The target is the IclR-ED domain of the HTH-type transcriptional repressor AllR from Escherichia coli.

Target sequence: VLSVAGPFMRRLMLLSGETVNVAIRNGNEAVLIGQLECKSMVRMCAPLGSRLPLHASGAGKALLYPLAEEELMSIILQTGLQQFTPTTLVDMPTLLKDLEQARELGYTVDKEEHVVGLNCIASAIYDDVGSVVAAISISGPSSRLTEDRFVSQGELVRDTARDISTALGL

Starting nanobody sequence: QVQLQESGGGLVQAGGSLRLSCTTSGRTFRLRVMSWFRQAPGEEREFVGAIDLGSGSTYYADSVKGRFTISRDNAKNTFYLQMNSLKTEDTAVYYCAATRFIDGFKKPEKYDYWGQGTQVTVSS

Predicted starting complex, target first:
């Protein structure tokens, strides 16, 4: 995925003005494997290998929304729905509705659900047989990546993820 | 490399029923979602409903929920739109569409494969 994603990550970073991440699922967590930091002094930044909750991060939810409900429920039974912030989705019906909306839109929204002050928008990347293999996201301070930008930026992230999936052979 | 062919359109009175068919052929192994869209004269294509080919889950626009049903017959490579309780506002050209992506499936611009369309006319 990373060998292909570089040019798309750069374009997304320049167009969004926010840090771009690529994450994969490793067991019950999302793991950050790629990052291209935006140029703003106030920005999201985390070490590669950082682990993110699947249910409470934009990238984590993007790794979940393509899955069948049975598989999704199996994962959540193992992880639980820990509350990280006042806006974390902490019950299964609420999470499932959020994931269904993400599937329909093509992107997830993490409105300070993992870290207060941080918003994230993410979309799934698929391999050549249609299996989700990664998520691409933008992340930034909620004061800059504001709610009125979620639709336009969500579409941008979704279209970027589609381009990467096409480049992987889908 | 994917061909879609709609059939089953026609003239029907309000309150009536009609079943549309969409036969698929070609390189279908990558398809994830099959959908129906419709377009009335002078309007943009509108999402009607979809089926996830992996899970079998179905999705419907609010305007047709409870009246329209999507199903498929894998042996015949055909998927169906059963339309009940038809209204005059359901009059449109109905299109079958297919995509490789599970996400964004309500947006017509995300579909690369389209049928030619079949006219449904609902008279009062």
């Amino acid at each position: 995925v990373l060998s292909v994603a570089g040019p798309f990550m750069r374009r997304l970073m320049l167009l969004s003005g926010e840090t771009v991440n690529v994450a994969i699922r490793n067991g019950n967590e999302a793991v950050l494997i790629g990052q291209l930091e935006c140029k703003s002094m106030v920005r999201m930044c985390a070490p590669l290998g950082s682990r993110l909750p699947l249910h409470a991060s934009g990238a984590g939810k993007a790794l979940l929304y393509p899955l069948a409900e049975e598989e999704l429920m199996s994962i959540i039974l193992q992880t639980g729905l820990q509350q990280f912030t006042p806006t974390t989705l902490v019950d299964m019906p609420t999470l499932l509705k959020d994931l269904e909306q993400a599937r329909e839109l093509g992107y997830t929204v993490d409105k300070e659900e993992h870290v207060v002050g941080l918003n994230c928008i993410a979309s799934a990347i698929y391999d050549d047989v249609g299996s989700v293999v990664a998520a691409i996201s933008i992340s930034g301070p909620s004061s800059r990546l504001t709610e009125d930008r979620f639709v336009s930026q969500g579409e941008l992230v979704r279209d970027t993820a589609r381009d990467i999936s096409t480049a992987l052979g889908l | 490399q994917v061909q879609l062919q709609e059939s089953g359109g026609g003239l029907v009175q309000a309150g009536g029923s009609l079943r549309l068919s969409c036969t698929t052929s070609g390189r279908t192994f990558r398809l994830r979602v099959m959908s129906w869209f419709r377009q009335a004269p002078g309007e943009e294509r509108e999402f009607v409903g979809a089926i996830d080919l992996g899970s079998g889950s179905t999705y419907y626009a609010d305007s047709v929920k409870g009246r329209f049903t999507i199903s498929r017959d894998n042996a015949k490579n055909t998927f169906y739109l059963q339309m009940n309780s038809l209204k005059t506002e359901d009059t449109a050209v109905y299109y079958c569409a297919a995509t490789r992506f599970i996400d964004g499936f309500k947006k017509p611009e995300k579909y690369d494969y389209w049928g030619q369309g079949t006219q449904v006319t609902v008279s009062s």

All structures and effects on binding described here are computed estimates, and none has been tested experimentally.

Q: What happens if the binder's CDR3 loop takes I to F at position 102, K to Y at 110 and D to W at 112?

A: Predicted binding is weaker, so the starting design remains the reference, the best design so far. Neither version settles into a reliable pose, leaving no contacts to explain the difference.

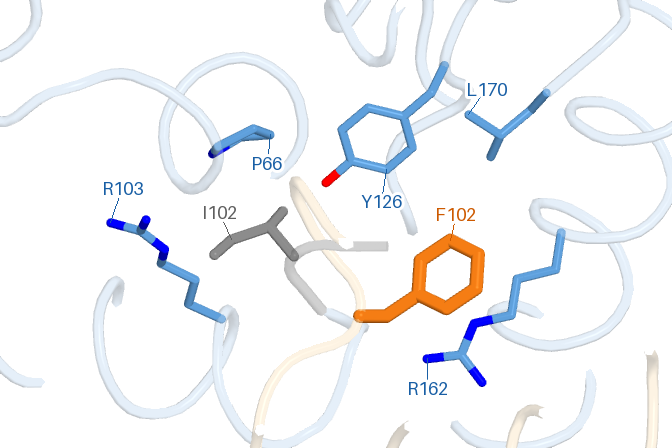
I to F at 102 with target P66, R103, Y126, R162 and L170 (old side chain gray, new orange, target blue). These views use one predicted model apiece and draw its polar contacts as dashes; the description keeps to bonds found in a majority of the models.

Q: What about K to R at position 106, also in CDR3?

A: Predicted binding is probably weaker. The mutation keeps the positive charge, and the binder's placement stays too uncertain to suggest a cause.

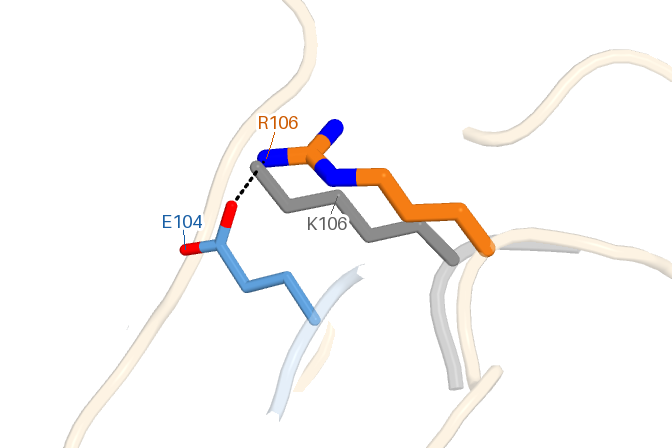
K to R at 106, with target E104.

Q: How does R to L at position 32 in CDR1 fare with R to Q at 100 and G to N at 104 in CDR3?

A: This trial weakens predicted binding. It removes positive charge and a flexible glycine, but without a dependable pose the reason is unknown.

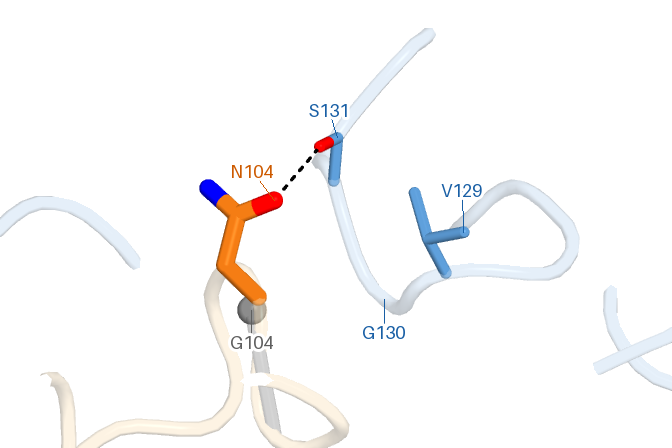
G to N at 104, with the old binder overlaid on the new pose, and target V129, G130 and S131.

Q: And R to L at position 100, F to N at 105 and K to W at 110?

A: Predicted binding comes out weaker. These CDR3 mutations also give no trustworthy interface to interpret.

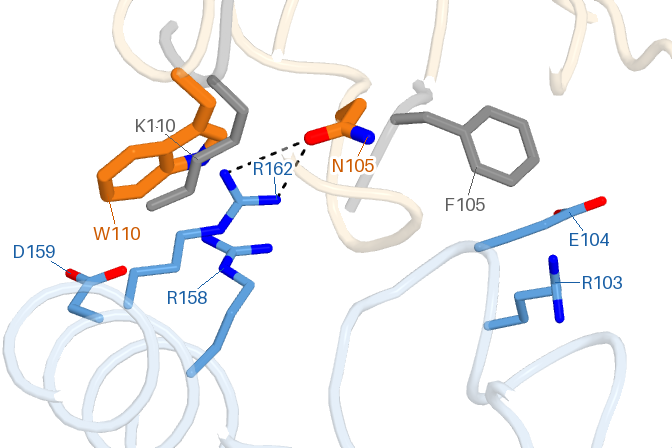
K to W at 110 and F to N at 105, with target R103, E104, R158, D159 and R162.

Q: What comes of F to I at position 101, G to A at 104 and K to Y at 110?

A: Predicted binding is much stronger, and all three mutations enter the reference. A well-defined pose appears. Binder I101 rests against target Y126 and L170, a nonpolar patch suited to isoleucine, while binder A104 hydrogen bonds to target R103, backbone to backbone.

Binder Y110 hydrogen bonds to R158 and D159 on a target helix and lies against its R158 and R162. Tyrosine plausibly suits these arginines better than a positive lysine does. Yet Y110 was also in the first trial, so the credit belongs to the combination.

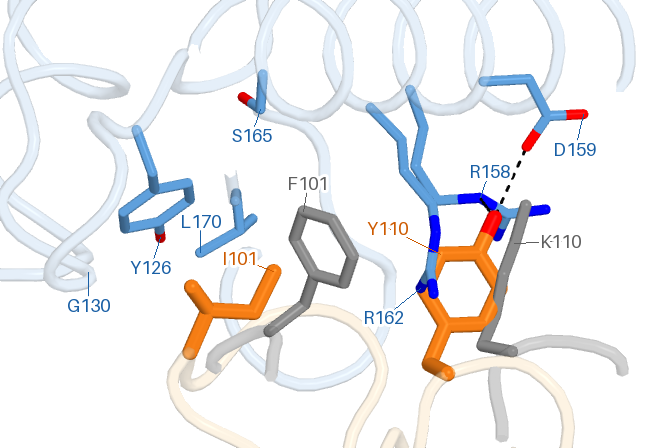
K to Y at 110 and F to I at 101, with target Y126, R158, D159, R162 and L170.

Q: What follows from D to S at position 103 and Y to Q at 110, both in CDR3?

A: Predicted binding is weaker. Binder D103 hydrogen bonds to target Y65 and Y126, whereas the shorter serine only grazes the site. Glutamine at 110 likewise gives up the bonds to target R158 and D159. Either loss could be responsible.

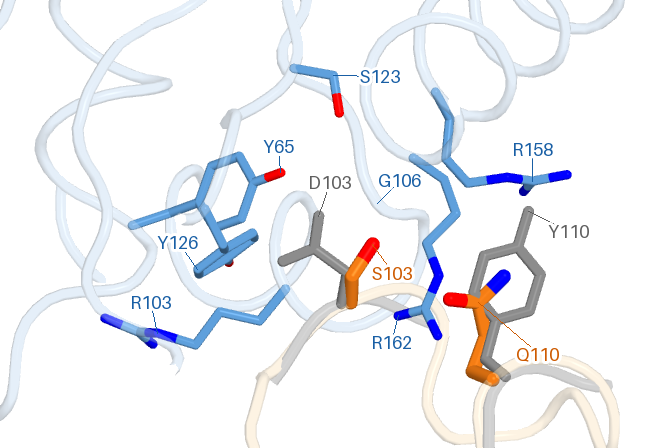
D to S at 103 and Y to Q at 110, with target Y65, Y126, R158 and R162.

Q: How about R to T at position 30 in CDR1, with D to L at 103 and D to Y at 112?

A: Predicted binding becomes much weaker, and the pose turns uncertain. In the reference, binder R30 touches target V129, and binder D112 forms a salt bridge with target R162. Tyrosine lacks that charge, and leucine cannot reproduce aspartate's hydrogen bonds at 103, though the trial cannot separate these effects.

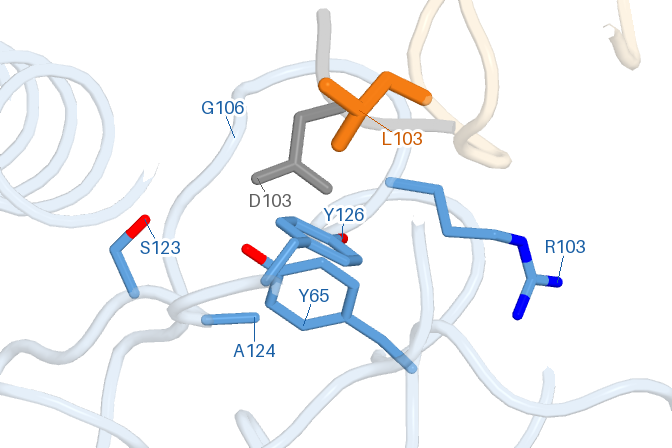
D to L at 103, with target Y65, G106 and Y126.

Q: What do R to V at position 100 and I to Y at 101 do?

A: They make predicted binding much weaker. Binder R100 hydrogen bonds to the backbone of target D128 and leans on target L170, while valine merely brushes target G130. The new tyrosine still meets target Y126 and also reaches R162. Losing arginine's reach is a plausible cause, despite new polar contacts elsewhere.

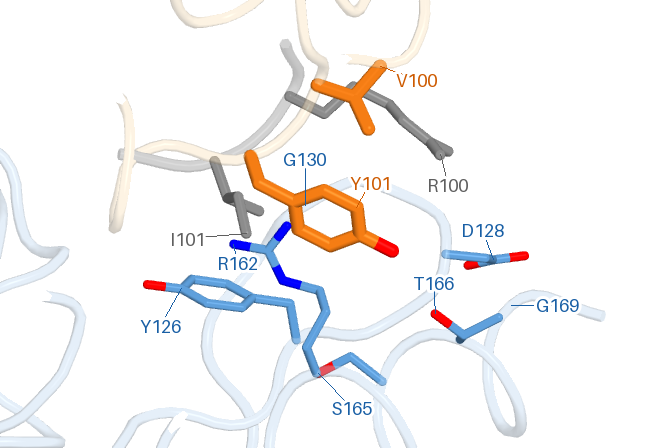
I to Y at 101 and R to V at 100, with target Y126, D128, G130 and R162.

Q: What about S to G at position 55, in CDR2?

A: Predicted binding is slightly stronger, and G55 joins the reference. Serine has no lasting target contact, and glycine only skims target E69. Neighboring binder G54, however, gains a backbone hydrogen bond with E69, perhaps because glycine lets the loop turn more freely. Binder Y110 loses its packing against target R162.

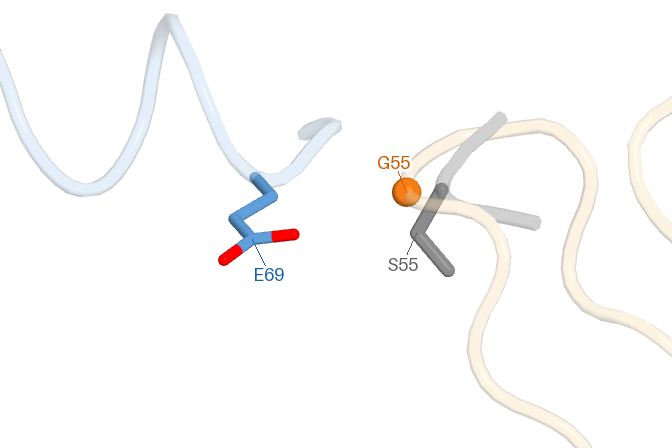
S to G at 55, with target E69.

Q: And L to I at position 31 in CDR1, with T to A at 99 in CDR3?

A: Slightly stronger predicted binding carries both into the reference. Neither position steadily touches the target before or after, and binder I102 loses contact with target P66, so the contacts do not explain the gain.

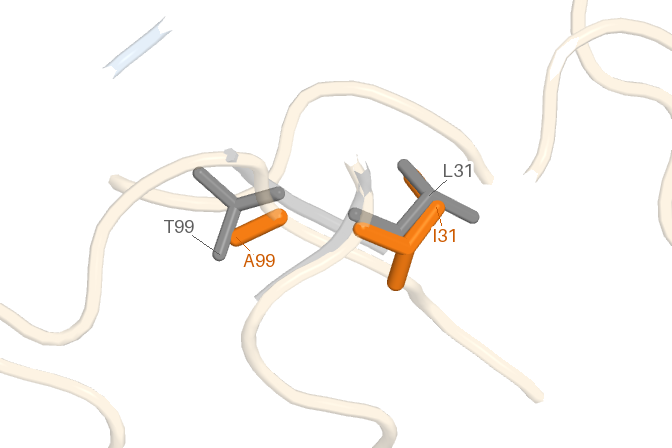
L to I at 31 and T to A at 99, with no target residue close enough to draw.

Q: What happens with F to N at position 105 alone?

A: Predicted binding is much weaker. The binder's phenylalanine lies against R103 and E104 on a target helix. Asparagine trades that for a hydrogen bond to the backbone of target L105, and binder G54 and Y59 lose their contacts with target E69 and E100. New polar contacts apparently cannot replace the ring's broad surface.

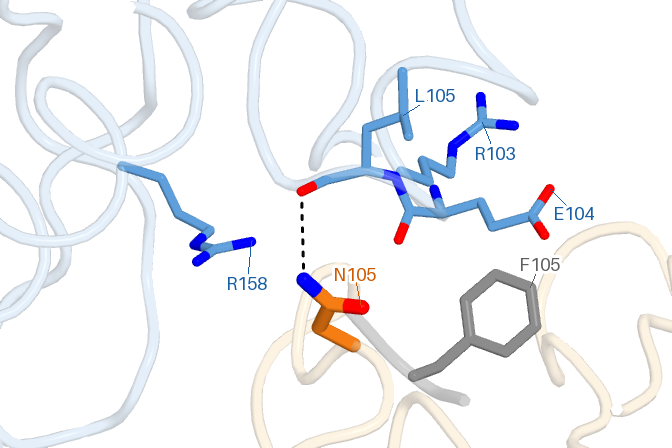
F to N at 105, with target R103, E104, L105 and R158.

Q: How do R to I at position 32, R to M at 100 and D to W at 103 fare?

A: Predicted binding is far weaker, with no reliable pose left. In the reference, the binder's arginines hydrogen bond to the target backbone at P66 and D128, and its aspartate to target Y65 and Y126. Largely nonpolar replacements seem poorly suited to those partners, though no single mutation can be blamed.

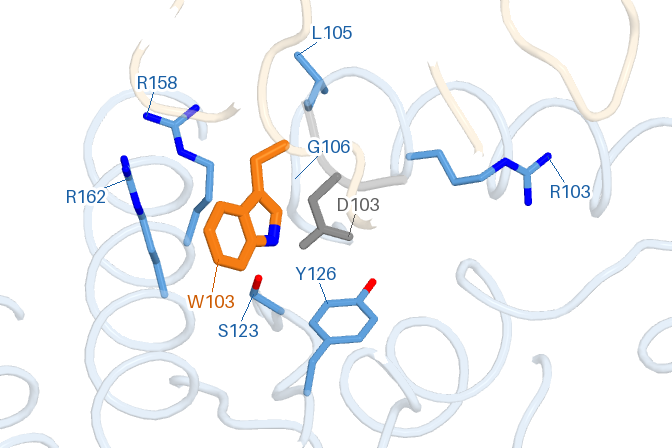
D to W at 103, with target R103, G106, Y126 and R158.

Q: What if A to G at position 104 restores the starting residue?

A: Predicted binding is about the same, and the reference keeps alanine. The hydrogen bond to target R103 survives because it needs only the backbone, suggesting that the methyl group adds little.

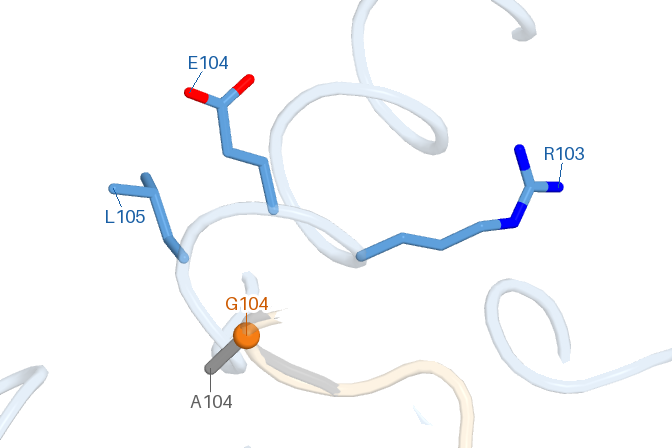
A to G at 104, with target R103, E104 and L105.

Q: And A to Q at position 104?

A: Predicted binding hardly changes, so alanine stays. Glutamine keeps the backbone bond, touches target L105 and hydrogen bonds to target R158. Binder Y110 meanwhile loses its own bond to R158, so the gains and losses may cancel.

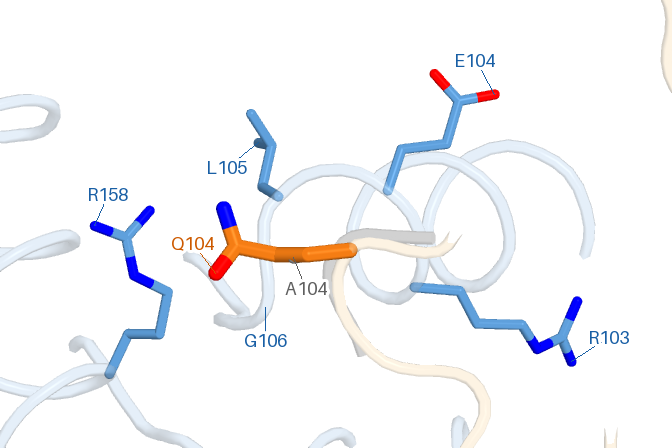
A to Q at 104, with target R103, L105 and R158.

Q: What does I to Y at position 101 do on its own?

A: Predicted binding holds about level, and isoleucine stays. Tyrosine preserves the packing against target Y126 and L170 and adds a hydrogen bond to target R162. This tolerance points to valine at 100 as the likelier problem in the earlier pair, although the reference has changed a little since.

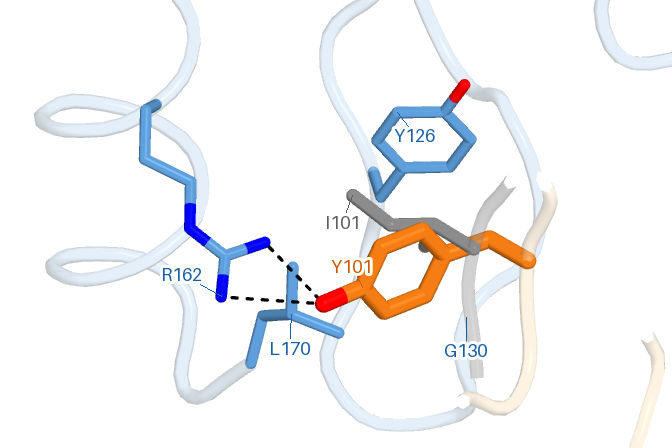
I to Y at 101, with target Y126, G130, R162 and L170.

Q: What about I to L at position 31 with I to G at 101?

A: The result is much weaker predicted binding. Position 31 still has no steady target contact. Binder I101 covers target Y126, G130 and L170, whereas glycine scarcely reaches Y126, so the missing side chain is the likely cause.

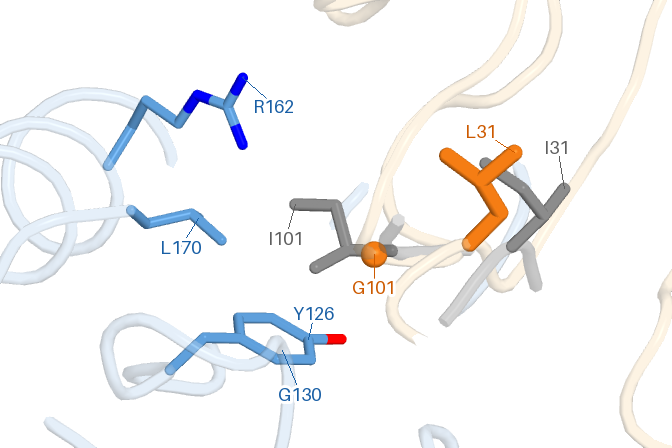
I to G at 101 and I to L at 31, with target Y126, G130, R162 and L170.

Q: What comes of R to G at position 30 with A to G at 104?

A: Predicted binding is slightly weaker. Position 104 keeps its backbone bond, but binder position 30 lets go of target V129, and binder I102 of target Y65. Since glycine at 104 made little difference alone, losing R30 probably accounts for the dip.

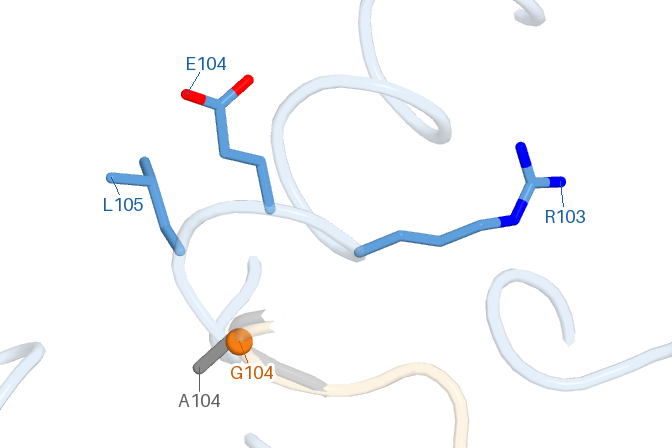
A to G at 104, with target R103, E104 and L105.

Q: How about R to Y at position 100, I to Y at 102 and F to I at 105?

A: Predicted binding is much weaker. Tyrosine at 100 loses arginine's hold on target D128 and L170, and isoleucine at 105 contacts target E104 but no longer R103. Tyrosine at 102 adds contacts with target P66 and Y126, yet binder D103 loses its hydrogen bond to target Y65. Several of these changes may contribute.

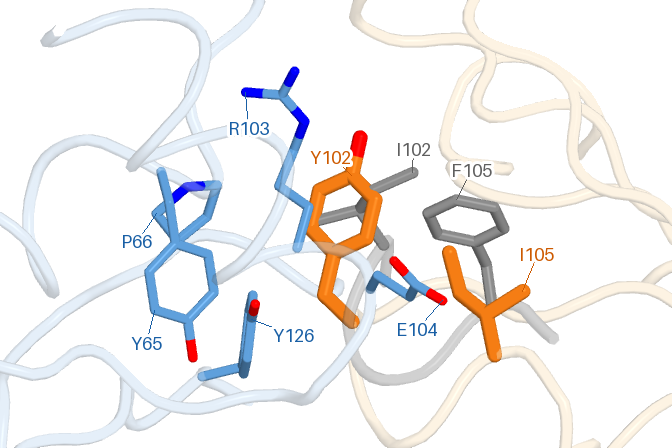
I to Y at 102 and F to I at 105, with target Y65, P66, R103, E104 and Y126.

The best design overall carries L to I at position 31, S to G at 55, T to A at 99, F to I at 101, G to A at 104 and K to Y at 110. Its interface is confidently modeled, and its predicted binding is much stronger than the starting design's.

Final sequence: QVQLQESGGGLVQAGGSLRLSCTTSGRTFRIRVMSWFRQAPGEEREFVGAIDLGGGSTYYADSVKGRFTISRDNAKNTFYLQMNSLKTEDTAVYYCAAARIIDAFKKPEYYDYWGQGTQVTVSS

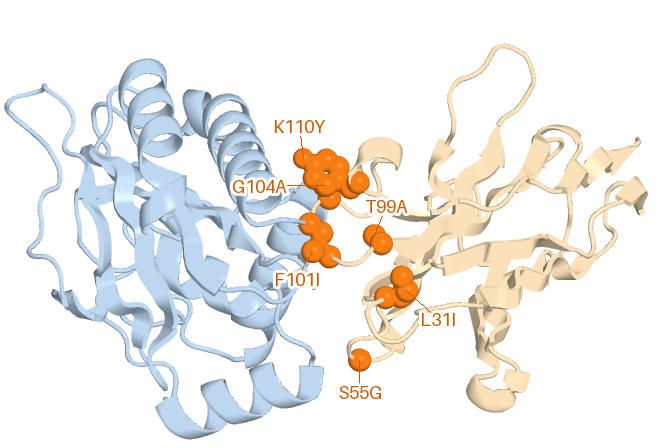
The final complex, with the target pale blue, the binder pale orange and the mutated side chains as orange spheres.

Against this target, the predictions favor an interface carried by CDR3. They favor arginine at binder position 100 to reach the backbone of target D128, a substantial side chain such as isoleucine or tyrosine at 101 to cover target Y126 and L170, and aspartate at 103 to hydrogen bond with target Y65 and Y126. Phenylalanine at 105 suits target R103 and E104, and tyrosine at 110 suits target R158 and R162. The evidence for binder positions 100, 103 and 110 comes only from combined mutations.

Binder position 104 works through its backbone and accepts glycine, alanine or glutamine. Arginines at 30 and 32 and glycine at 55 appear to lend support. The predictions argue against stripping the side chain from 101, putting a small polar residue at 105, or trading the charged residues at 100 and 103 for hydrophobic ones, even when new contacts appear elsewhere.